Side-chain changes in a minibinder against a DUF3168 protein

The target was a DUF3168 domain-containing protein from Pseudomonadota.

Target sequence: MTESQIYSLIGDLAGGQVYPYVVPLNAQGEPSVSPPWVVFTVVSEVFGDTLCGPAEENSTLQIDVYSRTTDEARSIREQVATALESLQFTQLNKTNGYETDTGLYRATLEIQSQQ

Starting minibinder: SKEAEMDALIEKLRELKERIEEYEARFERKKKRLLRAGDFDGLARARARSERLVQKYEDKMAAYYAELRAVHAQ

Co-folded model of the target and the binder:
Amino acid sequence: MTESQIYSLIGDLAGGQVYPYVVPLNAQGEPSVSPPWVVFTVVSEVFGDTLCGPAEENSTLQIDVYSRTTDEARSIREQVATALESLQFTQLNKTNGYETDTGLYRATLEIQSQQ
Amino acid sequence: SKEAEMDALIEKLRELKERIEEYEARFERKKKRLLRAGDFDGLARARARSERLVQKYEDKMAAYYAELRAVHAQ
Repeated sequence: MTESQIYSLIGDLAGGQVYPYVVPLNAQGEPSVSPPWVVFTVVSEVFGDTLCGPAEENSTLQIDVYSRTTDEARSIREQVATALESLQFTQLNKTNGYETDTGLYRATLEIQSQQ
Repeated sequence: SKEAEMDALIEKLRELKERIEEYEARFERKKKRLLRAGDFDGLARARARSERLVQKYEDKMAAYYAELRAVHAQ
């Protein structure tokens, strides 16, 4: 999976506030947009160097939804999960968090796929 | 293609993020040296320079994000 595929599927969520890798920051290093927003990261890893078989390649997609409320963050995360149903992934994990520095709730979706 | 153009913009954002992180790490090291030396005038100048550079990078990031959204909307 590629960043453009992901952006094409989820880029309209959170009012269009979907950002690859990092949320926009101001000169003070603080987010320059108001919640809710979504940040996503794609990491590709190659596993298994076998004498008799091809190396396996896995991609991990991490999506973090930030909001002033847990309910909104989780709601947008479910919209992300629905938007990504067309991807053939092998594993899907959900976690929750709280960012003490910003006072925002975080809803995380982690998806793995094998190529 | 639209996807190729979007991937190119996202790569520029990644590269810019990495530059910002590298610069911030260097600034933190410089800040520590200046504090240790008690050079508060030097610290004030370094901070002002850092703020100008960060603003420049954030302006570039905003322009790339705007372009990405425009390509997406096509």

Every structure and every effect on binding described here was computed rather than measured.

The first step, R14H in the binder's first helix, left predicted binding about the same. Arg14 had formed a salt bridge with target Glu3 and a hydrogen bond with target Tyr21, whereas histidine only rested against Tyr21. Those polar links apparently contributed little, and the starting design stayed in place.

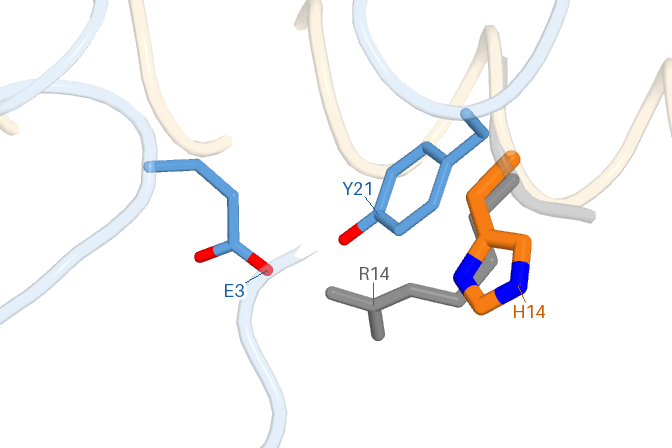
R14H beside target Glu3 and Tyr21, with the old side chain in gray, the new one in orange and target residues in blue. These views use one predicted model apiece and draw its polar contacts as dashes; the description keeps to bonds found in a majority of the models.

K17F, a turn along the same helix, was predicted to make little difference to binding. Phenylalanine lay against target Tyr21 and Val22 just as lysine had, suggesting that lysine's hydrocarbon stem already served this patch as well as a ring could. Lys17 was retained.

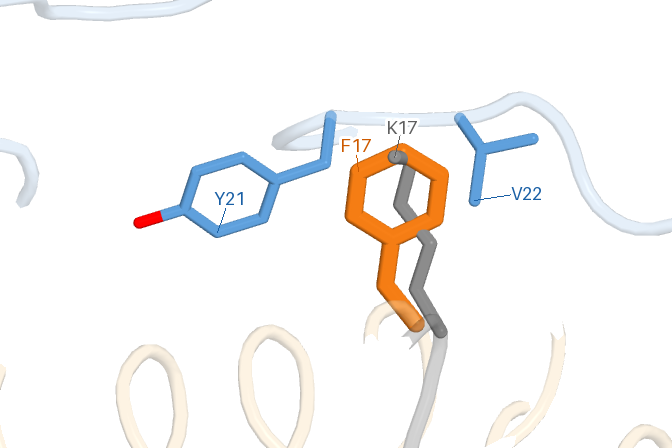
K17F with target Tyr21 and Val22.

In the second helix, Y65H was predicted to boost binding. Histidine kept tyrosine's contacts with target Tyr19 and Pro24 and its hydrogen bond to the Val22 backbone, but let go of Pro20. Meanwhile, binder Leu13 reached target Val22, and binder Met61 reached target Pro24 and Leu25. The smaller ring may have let its neighbors settle closer. This became the best design so far.

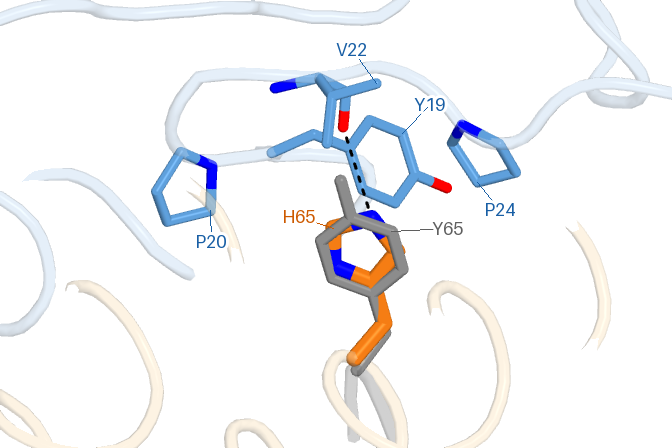
Y65H among target Tyr19, Pro20, Val22 and Pro24.

Changing the same position again, H65M gave a further predicted boost to binding and was carried forward. Methionine gave up the backbone hydrogen bond and target Pro24, lying instead against Tyr19 and Pro20. Elsewhere, binder Glu51, Glu58 and Met61 picked up target Ala27, Pro24 and Val23, respectively. In this setting, a flexible nonpolar chain and the repacking around it seemed to outweigh the lost bond.

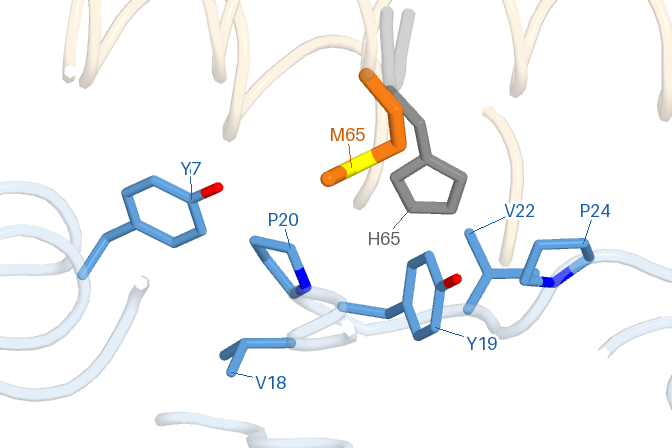
H65M with target Tyr19, Pro20, Val22 and Pro24.

The next step paired E58S with M61V, both in the second helix, and was predicted to boost binding. Serine preserved glutamate's hydrogen bond to the backbone of target Leu25 and leaned on that residue instead of Pro24. Valine held methionine's contacts with target Val22 and Pro24 while releasing Val23, and binder Val54 gained target Leu25. Shorter side chains may fit this loop more snugly, though neither change could be credited alone. Both were kept.

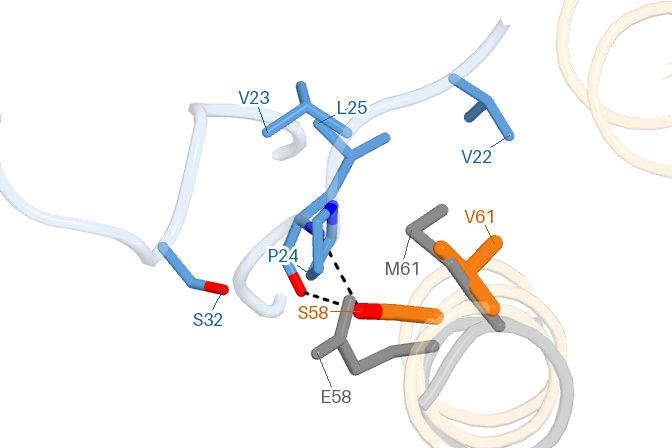
E58S and M61V along target Val22, Val23, Pro24 and Leu25.

With R69K, predicted binding hardly moved. Arg69, late in the second helix, had donated hydrogen bonds to target Tyr19 and the Gly16 backbone, while lysine merely grazed Tyr7 and Gly16. The bonds looked dispensable, but with nothing gained, arginine stayed.

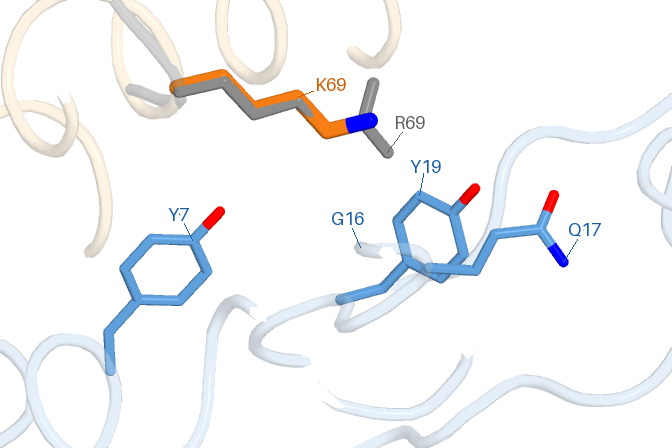
R69K near target Tyr7, Gly16 and Tyr19.

Together, R14L and K17L were predicted to diminish binding sharply and were dropped. Both original first-helix residues had lain against target Tyr21. Leu14 still did, but Leu17 shifted to target Val22, and binder Asp7 lost its hydrogen bond to the backbone of target Ser4. Since histidine at 14 and phenylalanine at 17 had each been tolerated, the trouble may have been leucine's shape or the removal of both positive charges at once.

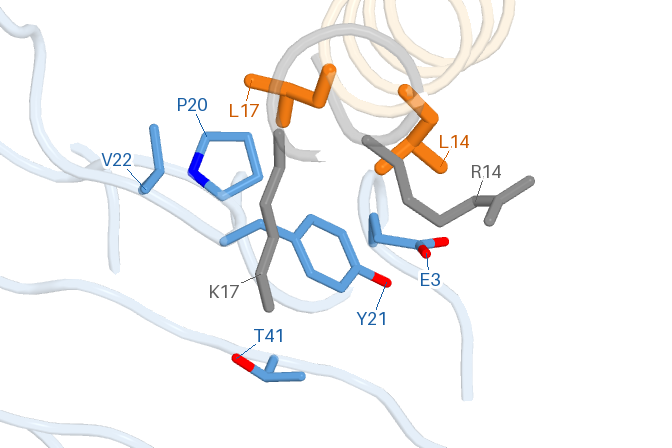
R14L and K17L with target Glu3, Tyr21 and Val22.

L68Y, in the second helix, also greatly diminished predicted binding. Leucine had spanned target Tyr7 and Pro20, but tyrosine touched only Tyr7. On the other helix, binder Met6 lost target Tyr7 and binder Asp7 lost its bond to the target's Ser4 backbone. The larger, more polar ring probably did not fit the space and disturbed its neighbors. Leu68 remained.

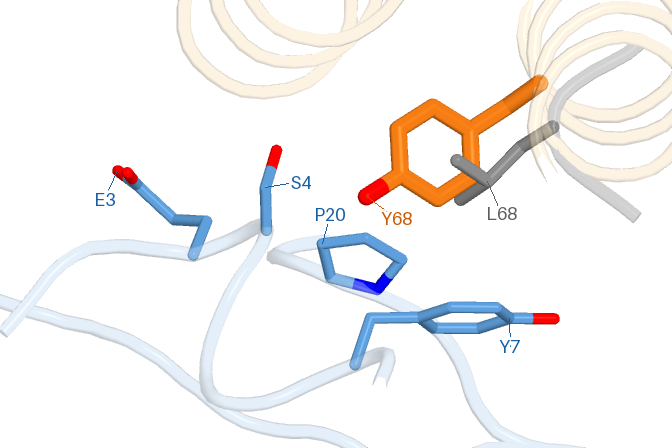
L68Y beside target Ser4, Tyr7 and Pro20.

Combining M6Y in the first helix with S58L in the second was predicted to diminish binding severely, so neither was kept. Tyrosine added target Ser8 to methionine's contacts with Ser4 and Tyr7, but the adjacent binder Asp7 lost its packing and backbone bond with Ser4. Leucine still touched target Leu25 but had no hydroxyl to bond with its backbone. Either change could have been responsible.

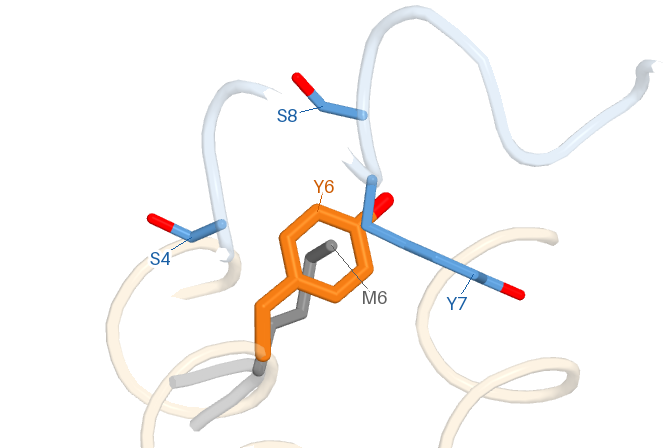
M6Y with target Ser4, Tyr7 and Ser8.

I10V and Q55F came next, and the pair was predicted to diminish binding. In the first helix, valine met the same target residues as isoleucine: Glu3, Pro20 and Tyr21. In the second, phenylalanine settled on target Ala27, which glutamine had only brushed. Binder Asp7 no longer nestled against target Ser4, but the contacts offered no clear explanation. The pair was set aside.

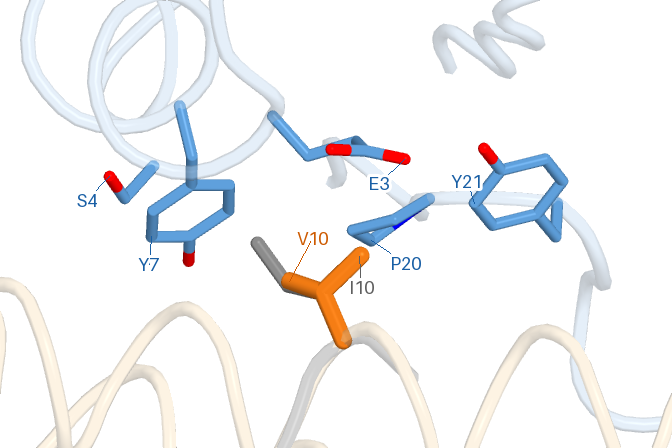
I10V among target Glu3, Pro20 and Tyr21.

A step combining L13D and R14K in the first helix diminished predicted binding by a wide margin and was discarded. Leu13 had covered target Pro20 and Val22, whereas aspartate scarcely reached Pro20. Lys14 kept arginine's contact with target Tyr21, but binder Ile10 and Lys17 lost theirs, with Lys17 bonding to the target backbone instead. A charge facing a nonpolar patch was the likelier cause, although L13D was not tested alone.

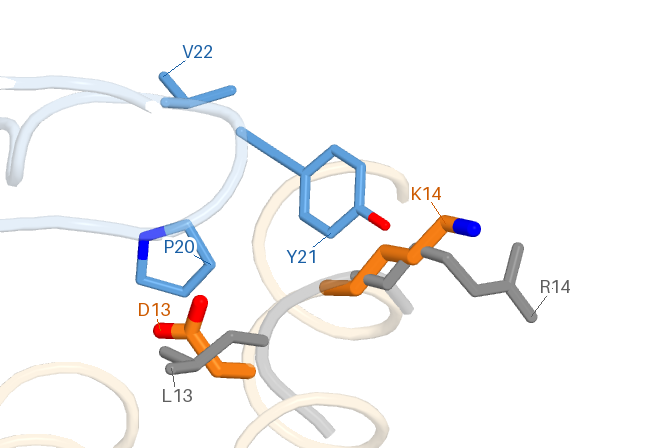
L13D and R14K with target Pro20, Tyr21 and Val22.

S58M with M65D, both in the second helix, left predicted binding essentially level. Met58 traded serine's backbone hydrogen bond for packing across target Pro24 and Leu25, while Asp65 largely withdrew from target Tyr7, Tyr19 and Pro20. Binder Arg69 gained hydrogen bonds to target Tyr7 and the Gly11 backbone, plus a salt bridge with Asp12. Gains and losses may have canceled, and the best design so far stood.

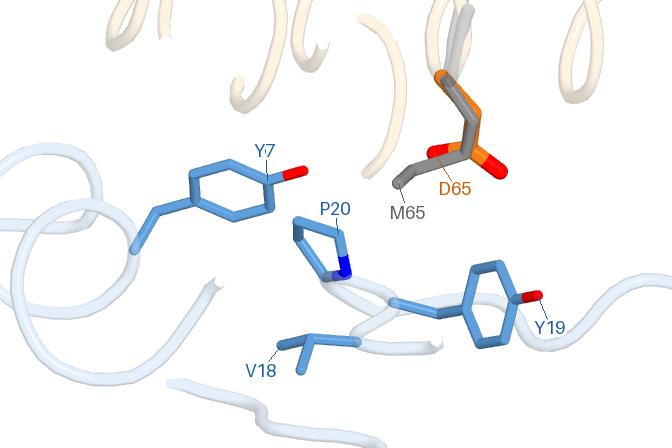
M65D near target Tyr7, Tyr19 and Pro20.

Y57D and M65H, on that same helix, were together predicted to boost binding, and both entered the best design so far. Position 57 made no lasting target contact before or after. Histidine left target Tyr7 and Pro20, kept Tyr19, and recovered Pro24 and the hydrogen bond to the Val22 backbone. Binder Arg69 also bonded to target Tyr7 and the Gly11 backbone. Methionine had beaten histidine earlier, so either the intervening changes at 58 and 61 altered that preference or Asp57 helped indirectly.

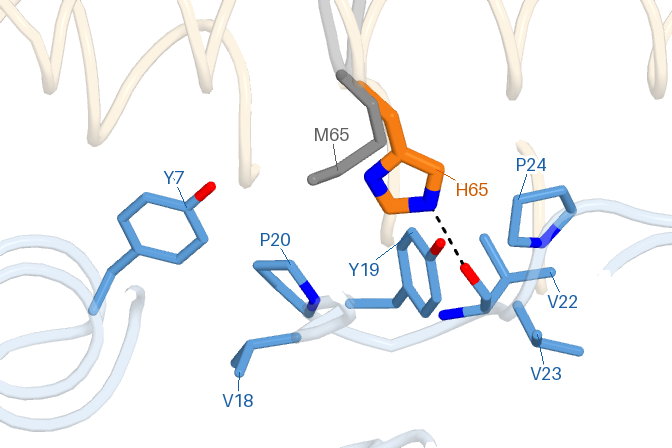
M65H with target Tyr19, Pro20, Val22 and Pro24.

Pairing I10L with E51G was predicted to diminish binding, and neither was adopted. Leu10 touched target Ser4 in place of Tyr21, while binder Asp7 lost its packing and backbone bond with Ser4. In the second helix, glycine gave up most of Glu51's contact with target Ala27. Glycine also tends to destabilize helices, so both changes were plausible contributors.

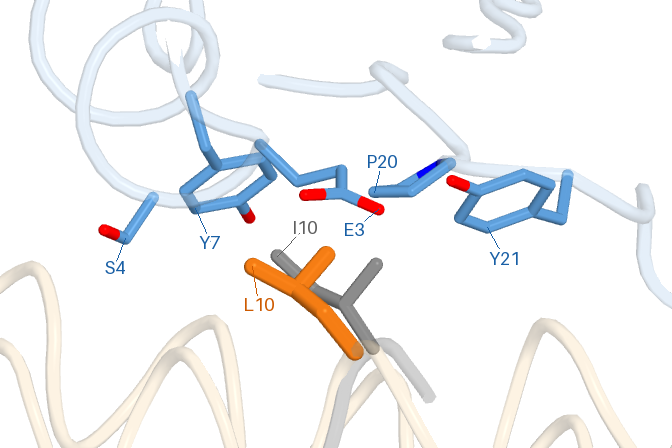
I10L among target Glu3, Ser4, Pro20 and Tyr21.

H72L, near the end of the second helix, had no appreciable effect on predicted binding. Leucine kept histidine's contacts with target Tyr7 and Ser8 and added Gly11, but binder Met6 and Arg69 lost interactions with Tyr7. This edge of the interface seemed to accept either residue, and His72 stayed.

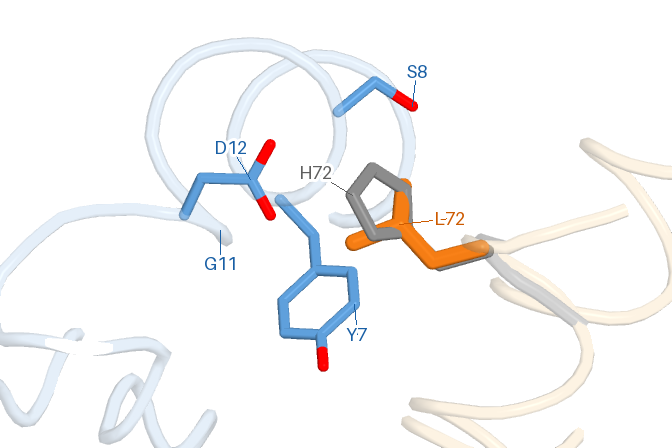
H72L beside target Tyr7, Ser8, Gly11 and Asp12.

After I10F and E24L in the first helix, predicted binding was again about the same. Phenylalanine kept target Glu3 and Pro20 and exchanged Tyr21 for Ser4 and Tyr7, while Leu24 rested on target Gly29, which glutamate had only skimmed. The new packing may have offset binder Asp7's lost bond to the target's Ser4 backbone. Neither change went forward.

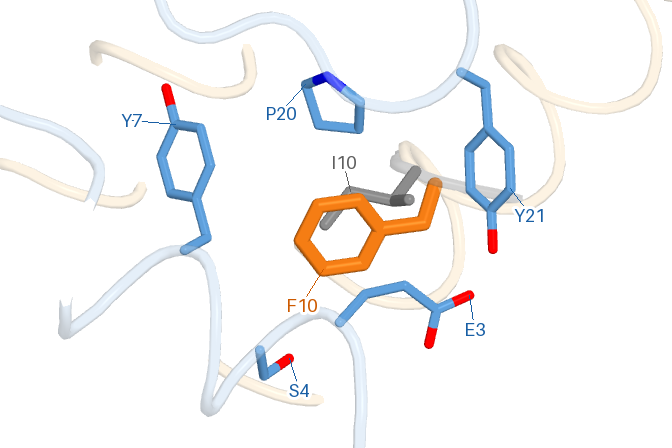
I10F with target Glu3, Ser4, Tyr7, Pro20 and Tyr21.

M6L was predicted to neither boost nor diminish binding noticeably. Leucine stayed against target Ser4 but fell short of Tyr7, suggesting that methionine's longer reach from the first helix was not essential. Met6 was retained.

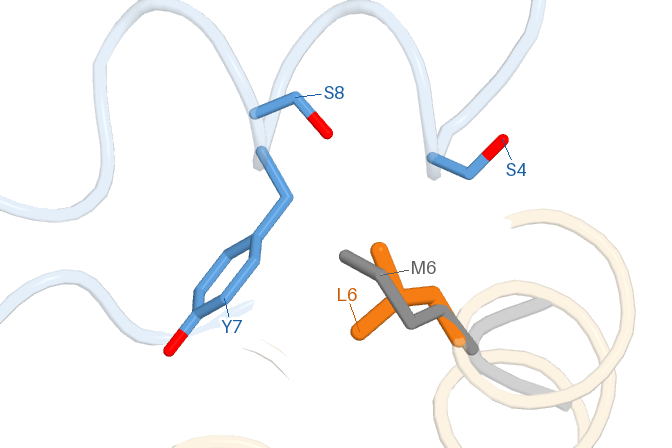
M6L near target Ser4, Tyr7 and Ser8.

Next door, D7E left predicted binding much as it was and was not kept. Glutamate preserved aspartate's hydrogen bonds to target Ser4 and added others to Thr2 and the Glu3 backbone, while still sitting near Glu3's negative charge. The cost of ordering a longer side chain and stripping its water may have absorbed any benefit.

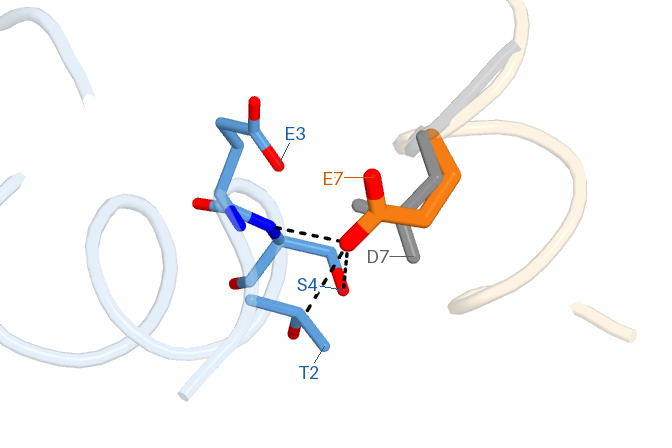
D7E with target Thr2, Glu3 and Ser4.

A37E combined with R69A was predicted to be roughly neutral for binding. Position 37, in the first helix, had no persistent target contact as either residue. Alanine at 69 erased arginine's salt bridge with target Asp12 and its hydrogen bonds to Tyr7 and the Gly11 and Gly16 backbones. As with R69K, extensive polar contacts seemed to be worth little, perhaps because water could replace them. The pair was not adopted.

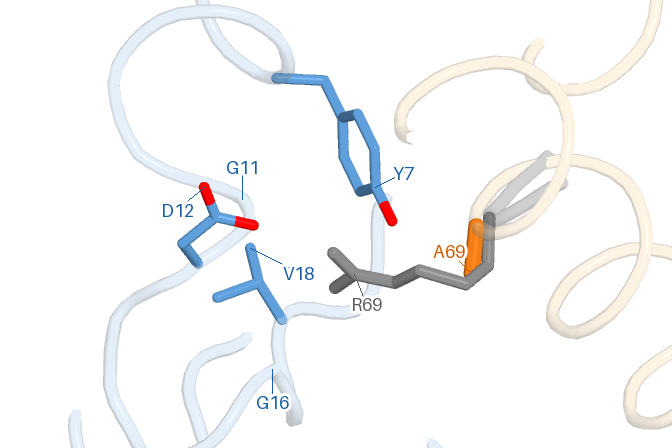
R69A beside target Tyr7, Gly11, Asp12 and Gly16.

The best design overall came from the Y57D and M65H step and differed from the start by Y57D, E58S, M61V and Y65H. It was predicted to bind far better than the starting design, with a confidently modelled interface.

Final sequence: SKEAEMDALIEKLRELKERIEEYEARFERKKKRLLRAGDFDGLARARARSERLVQKDSDKVAAYHAELRAVHAQ

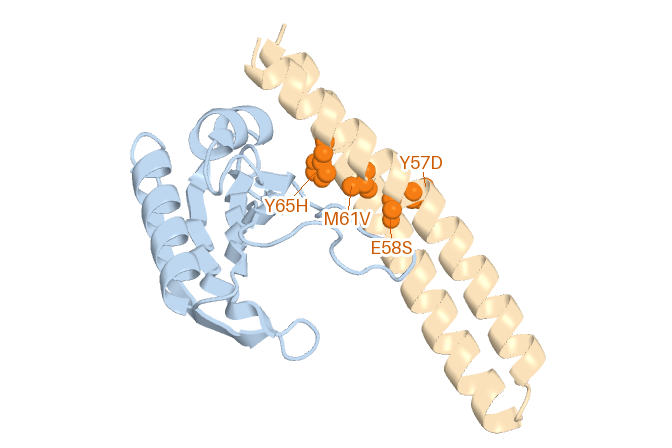
The whole final complex, with the target in pale blue, the binder in pale orange and side chains that differ from the start as orange spheres.

The predictions favored a binder that fitted closely along the target from Tyr19 to Ala27 while also covering the helix bearing Glu3, Ser4 and Tyr7. Binder Ile10, Leu13 and Leu68 supplied medium-sized nonpolar side chains around target Pro20, Tyr21 and Val22, flanked by the long stems of binder Arg14 and Lys17. Against the target loop, the compact binder pair Ser58 and Val61 did well. At binder position 65, histidine or methionine was preferred to tyrosine, with histidine offering a hydrogen bond to the target backbone. Either acidic residue at binder position 7 could bond to the backbone of target Ser4, a link missing in most of the poorer variants, though also in a neutral one.

The predictions argued most directly against tyrosine at binder position 68. They also disfavored leucines at both 14 and 17, and the paired changes that included aspartate at 13, tyrosine at 6, or valine or leucine at 10, although individual blame there remained uncertain. Binder positions 69 and 72 were forgiving, and extra hydrogen bonds alone did not reliably boost predicted binding.